An antibody Fv against a HigB family toxin

The starting design is an antibody Fv that sits across the N-terminal strand and neighboring helices of a HigB family toxin from a Pseudanabaena type II toxin-antitoxin system. The structures and binding effects described, however plausible, are computed rather than measured.

Target: MNIIFSRKLENFYANHPKSKNLLRSWSKRIQNISPKHFVELREFFQQADQVGELTVFNIGSNYRLIAQIDYESQKIIIREVLPHKEYERSKWKKQ

Starting design: VH: EVQLVESGGGLVQPGGSLRLSCAASGYTIDDYIMNWVRQAPGKGLEWVGMIFSFFEYIRYNQKFKDRFTISVDKSKNTLYLQMNSLRAEDTAVYYCAREIEGGDGTALAYWGQGTLVTVSS VL: DIQMTQSPSSLSASVGDRVTITCRASKTVLSFLAWYQQKPGKAPKLLIYSASNLQSGVPSRFSGSGSGTDFTLTISSLQPEDFATYYCQQLFDPPLTFGQGTKVEIK

Backbone model:
Amino acid sequence: MNIIFSRKLENFYANHPKSKNLLRSWSKRIQNISPKHFVELREFFQQADQVGELTVFNIGSNYRLIAQIDYESQKIIIREVLPHKEYERSKWKKQ
Amino acid sequence: EVQLVESGGGLVQPGGSLRLSCAASGYTIDDYIMNWVRQAPGKGLEWVGMIFSFFEYIRYNQKFKDRFTISVDKSKNTLYLQMNSLRAEDTAVYYCAREIEGGDGTALAYWGQGTLVTVSS
Amino acid sequence: DIQMTQSPSSLSASVGDRVTITCRASKTVLSFLAWYQQKPGKAPKLLIYSASNLQSGVPSRFSGSGSGTDFTLTISSLQPEDFATYYCQQLFDPPLTFGQGTKVEIK
């Protein structure tokens, strides 16, 4: 899939250096797959969660990456990267 | 201060090869998406490709049919464009450019002054 | 590939005129569109990023609008230093294609 990086990614790993290599690993996997829909995506990311129009990935145990995926164009847009604790506080408000 | 300086342009015969360099200063080249853009004399801008070196993310304009290779040497903070099997239509000024750091969806905010490649007999 | 079509290809206008340049994408690029100014013998200069955001140091007479497939660069009051060629670029999907350019000449 083709990744659109955002400033939020750069700001995040500048302040959370341990996330940078985990994000590299995530990026490599995303680049090497072409899932047609969320069910196929979960074959590669068993912990991935769909929340409305957004997809949430685990980045190690301590971080979460929120993305918008267009399966037709094979495009993934990084929306947020958060520590796990911050994600948990926001998730219940969106459901 | 962000600065980009291209070098390595010159006259080359058809079928030849050339490596362009883009020396970056004021930032770590591994942390930003770098681009190559070219402009033939009297013509418009043409995107050649990009690299986000840390994420091993590289994309090319398919027009170049694997003749061009983009790479980074982190120890020299330098971007490269390796051009092989050069043709007369590859005659252009070649720019390196870095993406803007503050915008979602990005733009090319920092540009070098360009280096001229002339492919002729 | 996403094709970017600029209109017009060239124009002549007087100092003080309002100038409008359009850019159309063959597919939606959301708001991932930039505008550049280029003067002869110089590298391009970023004017507008993300369709409507003015880059630091760019005069406020420049503005951008649009989203999806249709985008506009406006110069509200043309100045002598605005003689240049203007390019749009989509940054949504590689190849990150440019428009063909619009040459603006001052009468």

Binder residues carry H: or L: for the heavy or light chain, target residues have no prefix, and numbering is sequential along each chain. In CDR-H2, H:F55 nestles among F5, L9, Y13, L23, R24 and S27, flanked by H:F54 and H:Y57. Salt bridges join H:D31 to K20, H:E56 to K28 and L:D93 to K75. Each step mutates the parent, the best design so far.

The first step combines F to Y at position H:54 with D to H at position L:93. This variant's predicted binding is far weaker than the parent's. The tyrosine still lies against K20 and R24, trading a backbone hydrogen bond to R24 for a hydrogen bond to N21. In CDR-L3, histidine loses the K75 salt bridge. Either mutation could be responsible, and neither is kept.

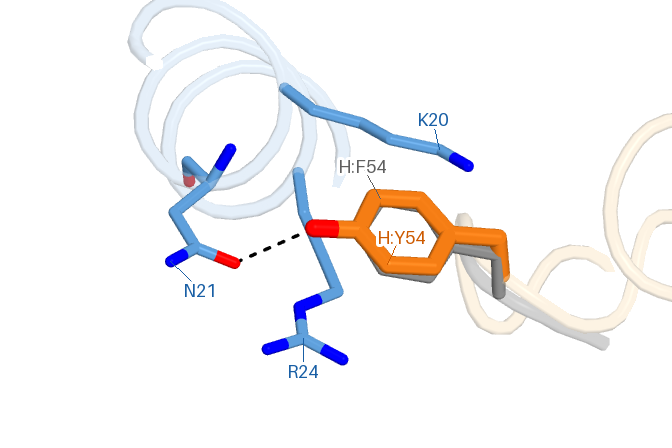
F to Y at position H:54 beside K20, N21 and R24, with the old side chain gray, the new orange and target residues blue. Here and below, any dashes link polar atoms that lie close in one sampled model; the text counts only contacts that most of the models share.

Next comes E to L at position H:101, in CDR-H3. The modeled complex suggests that it tightens binding. Glutamate only grazes R7, whereas leucine rests against F5, S6, R7 and E10, and neighboring H:G102 gains a main-chain hydrogen bond with R7. A nonpolar side chain probably fits this patch better than an acid near E10. The variant becomes the parent.

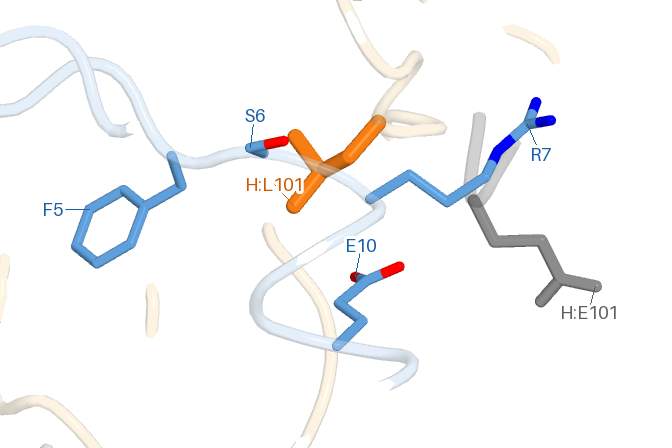
E to L at position H:101 with F5, S6, R7 and E10, the old binder overlaid on the new pose.

What F to W at position L:92 does to predicted binding is leave it about as it is. The larger CDR-L3 ring keeps the I4 and K75 contacts and reaches I77. However, L:F32 loses I77, H:L101 loses E10, and the H:G102 bond to R7 disappears. Gains and losses may cancel, and the parent stays.

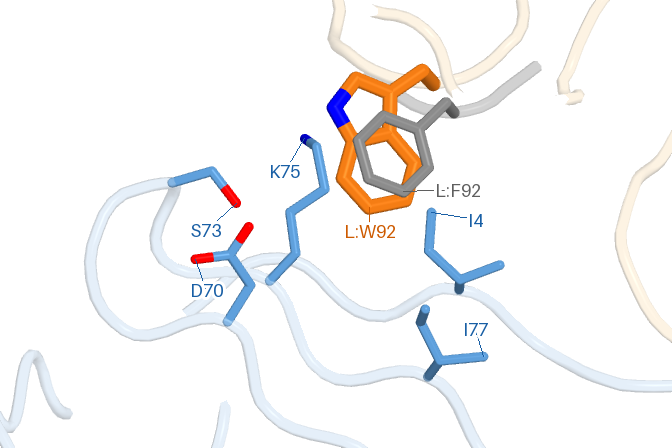
F to W at position L:92 near I4, K75 and I77.

With G to D at position H:103, computed binding is stronger than the parent's. Glycine merely brushes S6 and R7, while aspartate forms a salt bridge with R7 and leans on K8. An acid beside two basic residues plausibly outweighs the loss of L:F32's contact with I77. The mutation is carried forward.

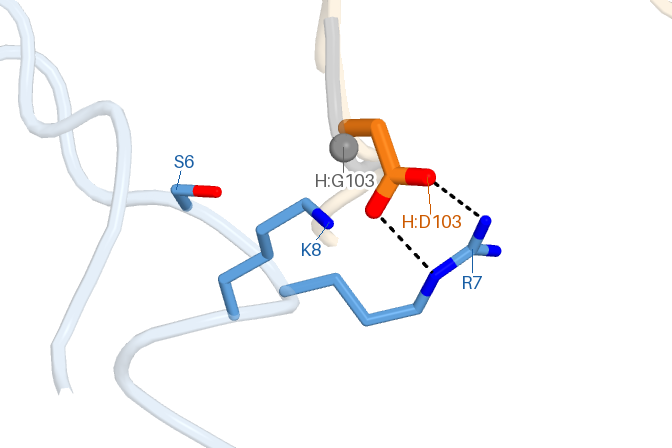
G to D at position H:103 beside S6, R7 and K8.

On this new parent, F to W at position L:92 is tried again, and the model suggests essentially unchanged binding. Tryptophan again adds I77, but H:R59 loses its hydrogen bond to the M1 backbone and H:D104 its salt bridge with R79. The extra ring surface seems to bring no net benefit and is not retained.

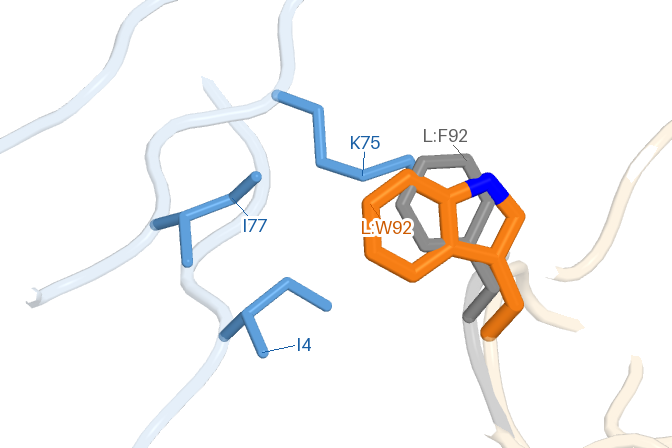
F to W at position L:92 with I4, K75 and I77.

The joint effect of I to F at position H:33 and F to S at position L:32 is to weaken predicted binding greatly. In CDR-H1, phenylalanine meets F5 as isoleucine does, but the CDR-L1 serine gives up I4. The pose shifts, taking H:F52 off F5 and H:F55 off L9. Crowding around F5, lost light-chain support or both may be at work. The parent stands.

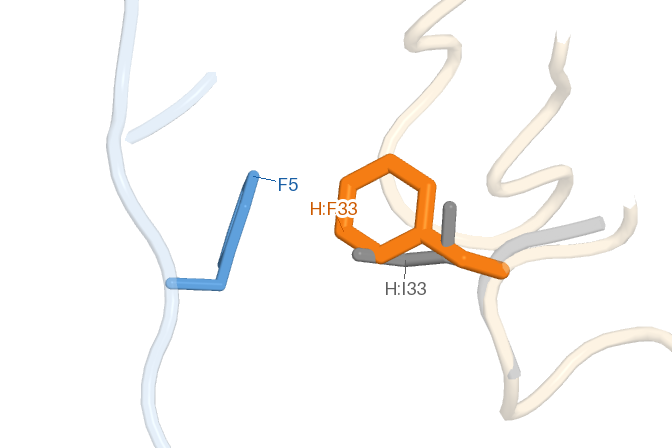
I to F at position H:33 beside F5.

For G to S at position H:102, predicted binding is on par with the parent's. Both residues make the same backbone-to-backbone hydrogen bond with R7, which needs no side chain. The H:D104 salt bridge with R79 is lost without evident cost, and glycine stays.

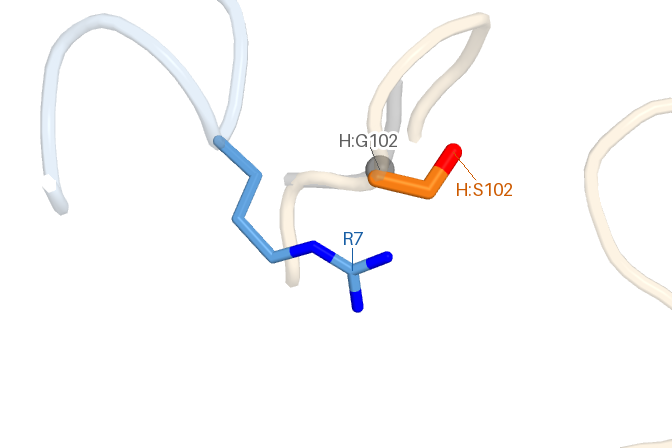
G to S at position H:102 beside R7.

Another step pairs F to S at position H:55 with L to I at position L:30. Modeling suggests that the pair loosens binding sharply. No reliable pose emerges, so the new contacts are unknown. In the parent, H:F55 is extensively packed while L:L30 only skims I77 and R79, making the lost ring the likelier cause, though the pair cannot establish that. Both are discarded.

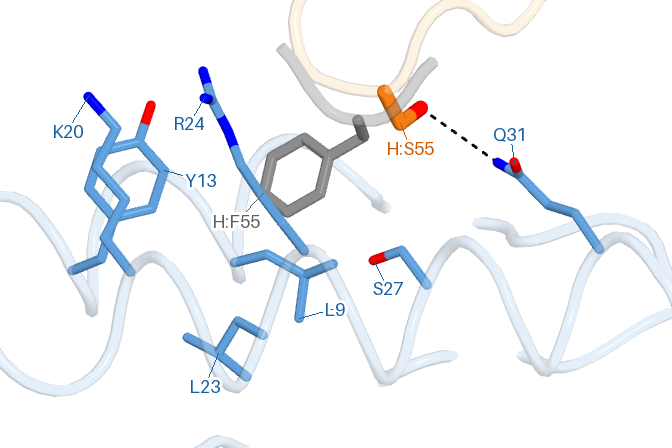
F to S at position H:55 with L9, Y13, L23, R24 and S27.

What N in place of F at position H:55 does alone is weaken predicted binding severely. Asparagine keeps the backbone hydrogen bond to Q31 and bonds to S27, but abandons F5, L9, Y13, L23 and R24. The pose shifts and the H:E56 salt bridge with K28 breaks. A small polar residue apparently cannot fill this largely hydrophobic pocket, so phenylalanine remains.

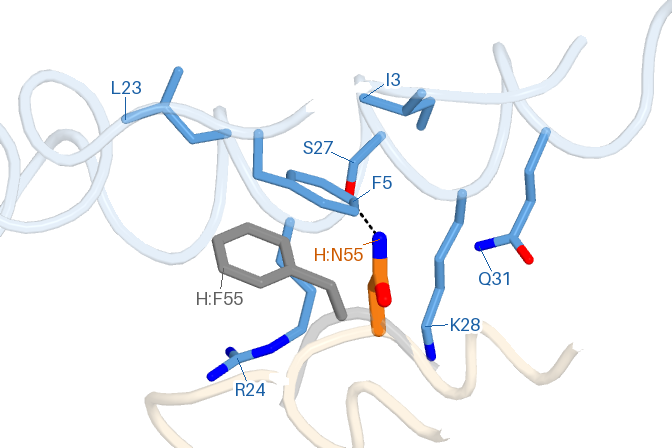
F to N at position H:55 with F5, L23, S27 and Q31.

The next variant carries Y to K at position H:32 and F to A at position L:92, and its predicted binding is stronger than the parent's. In CDR-H1, tyrosine by now scarcely reaches E10, whereas lysine forms a salt bridge with it. Alanine surrenders most contact with I4 and K75, while L:F32 regains I77. The charge pair is an attractive explanation, but neither mutation is tested alone. Both enter the parent.

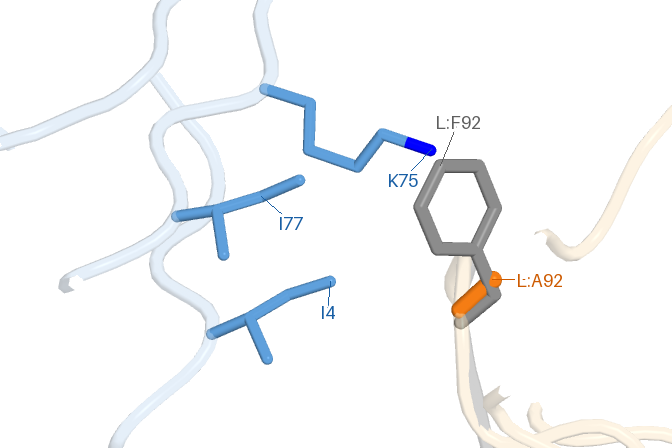
F to A at position L:92 near I4, K75 and I77.

F to Y at position H:54 now returns by itself, and the model indicates much looser binding. Phenylalanine lies along K20 and R24, but the tyrosine variant cannot be placed with confidence, so contacts do not explain the hydroxyl's cost. The mutation is rejected, and may also have contributed to the loss in the first step.

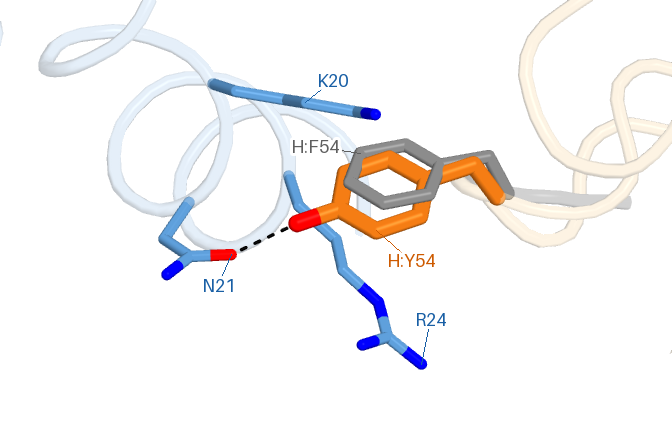
F to Y at position H:54 with K20, N21 and R24.

The effect of L to V at position H:101 is to weaken computed binding greatly. Of leucine's partners, F5, S6, R7 and E10, valine holds only R7. The H:K32 salt bridge with E10 also goes, although H:D31 gains a backbone hydrogen bond to Y13. The site seems to require reach as well as nonpolar character, and leucine stays.

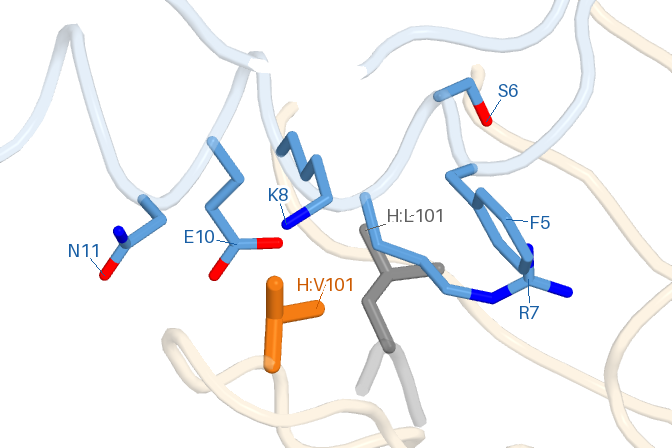
L to V at position H:101 near F5, S6, R7 and E10.

With Y to N at position H:57, expected binding is far weaker than the parent's. Tyrosine hydrogen-bonds to the I3 backbone while lying against I3, F5 and Q31. The variant yields no trustworthy pose, but asparagine is presumably too short to do both jobs. It is dropped.

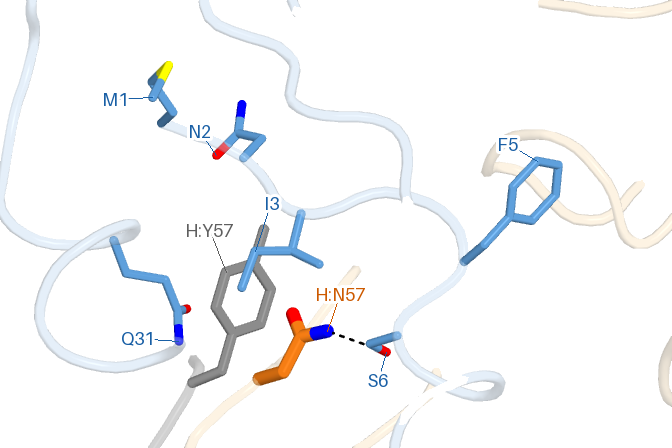
Y to N at position H:57 near I3, F5 and Q31.

Y to S at position H:57 then comes with D to Q at position H:103, and modeling points to far looser binding. The pose is too uncertain to interpret. The pair removes both the ring against I3 and F5 and the charge facing R7, so the loss cannot be apportioned, though it agrees with the preceding step. The parent is unchanged.

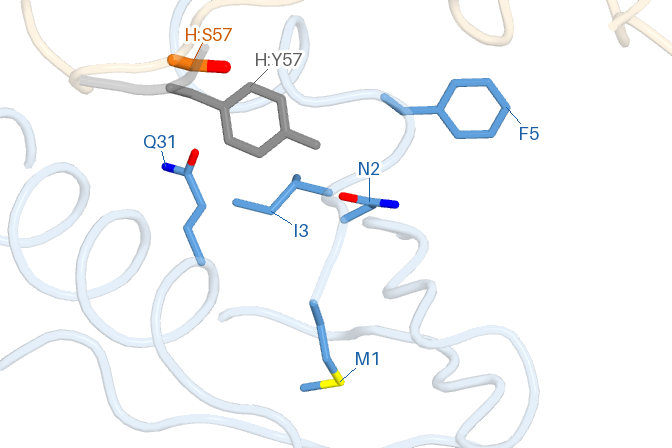
Y to S at position H:57 with I3, F5 and Q31.

What D to P at position H:104 does is leave predicted binding roughly level. Proline exchanges the R79 salt bridge for packing against S6, I77 and R79. H:G105 gains a main-chain hydrogen bond with F5, while H:D103 loses its bridge to R7. The new contacts appear to offset the lost charge pairs, and aspartate is retained.

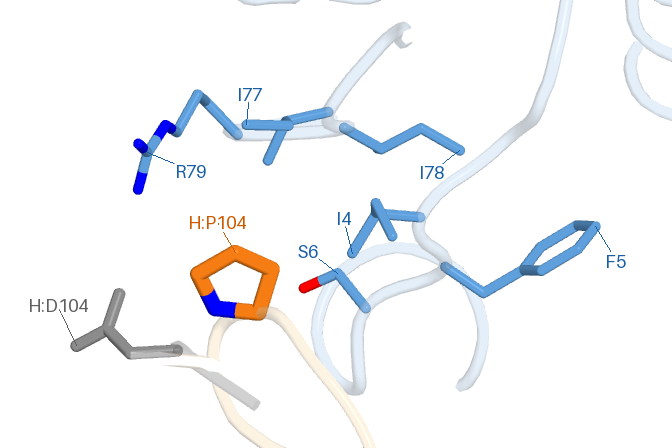
D to P at position H:104 near F5, S6, I77 and R79.

For F to Y at position H:52 together with P to E at position L:94, predicted binding is far weaker than the parent's. The Fv adopts a different pose. Tyrosine meets I4 and I77 instead of F5, and glutamate hardly reaches K8, whereas proline rests on N2. Either mutation might drive the rearrangement, and neither is kept.

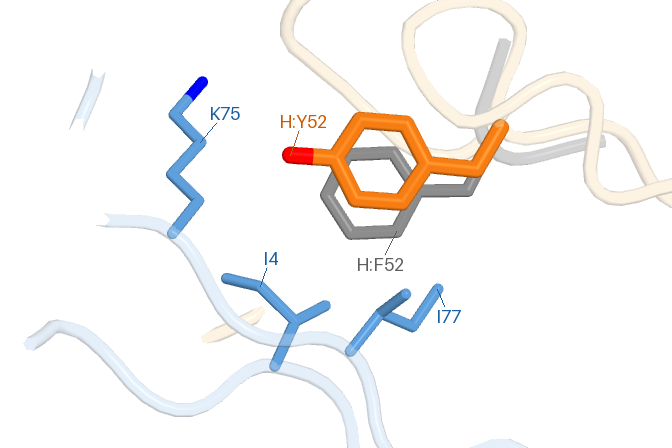
F to Y at position H:52 with I4, K75 and I77, the old binder overlaid on the new pose.

The best design overall carries Y to K at position H:32, E to L at position H:101, G to D at position H:103 and F to A at position L:92. It is predicted to bind far better than the start, with a confidently modeled interface.

Final design: VH: EVQLVESGGGLVQPGGSLRLSCAASGYTIDDKIMNWVRQAPGKGLEWVGMIFSFFEYIRYNQKFKDRFTISVDKSKNTLYLQMNSLRAEDTAVYYCAREILGDDGTALAYWGQGTLVTVSS VL: DIQMTQSPSSLSASVGDRVTITCRASKTVLSFLAWYQQKPGKAPKLLIYSASNLQSGVPSRFSGSGSGTDFTLTISSLQPEDFATYYCQQLADPPLTFGQGTKVEIK

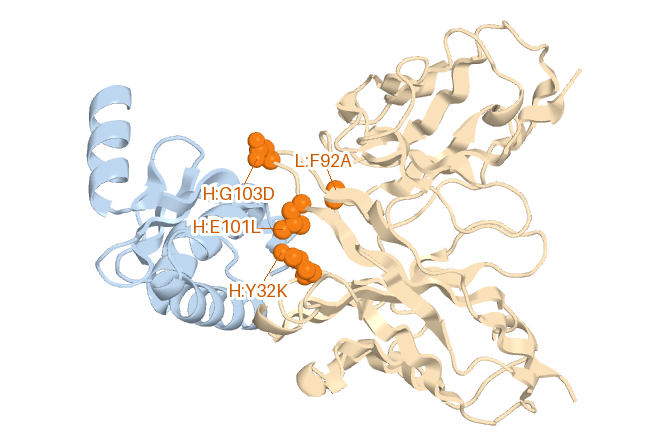
The final complex, with the target pale blue, the binder pale orange and side chains that differ from the start as orange spheres.

Against this target, the predictions favor an aromatic CDR-H2: phenylalanine at H:55 in the pocket beside F5, phenylalanine at H:54 along K20 and R24, and tyrosine at H:57 reaching the I3 backbone. In CDR-H3 they favor leucine's nonpolar reach at H:101 and an acid at H:103 facing R7 and K8. Lysine at H:32, opposite E10, is favored together with alanine at L:92. Tryptophan at L:92, serine at H:102 and proline at H:104 are tolerated without gain. The predictions argue against small polar residues at H:55 or H:57, tyrosine at H:54 and valine at H:101. On the evidence of paired mutations only, they also favor leaving H:I33 and H:F52 on F5 and preserving L:F32, L:D93 and L:P94.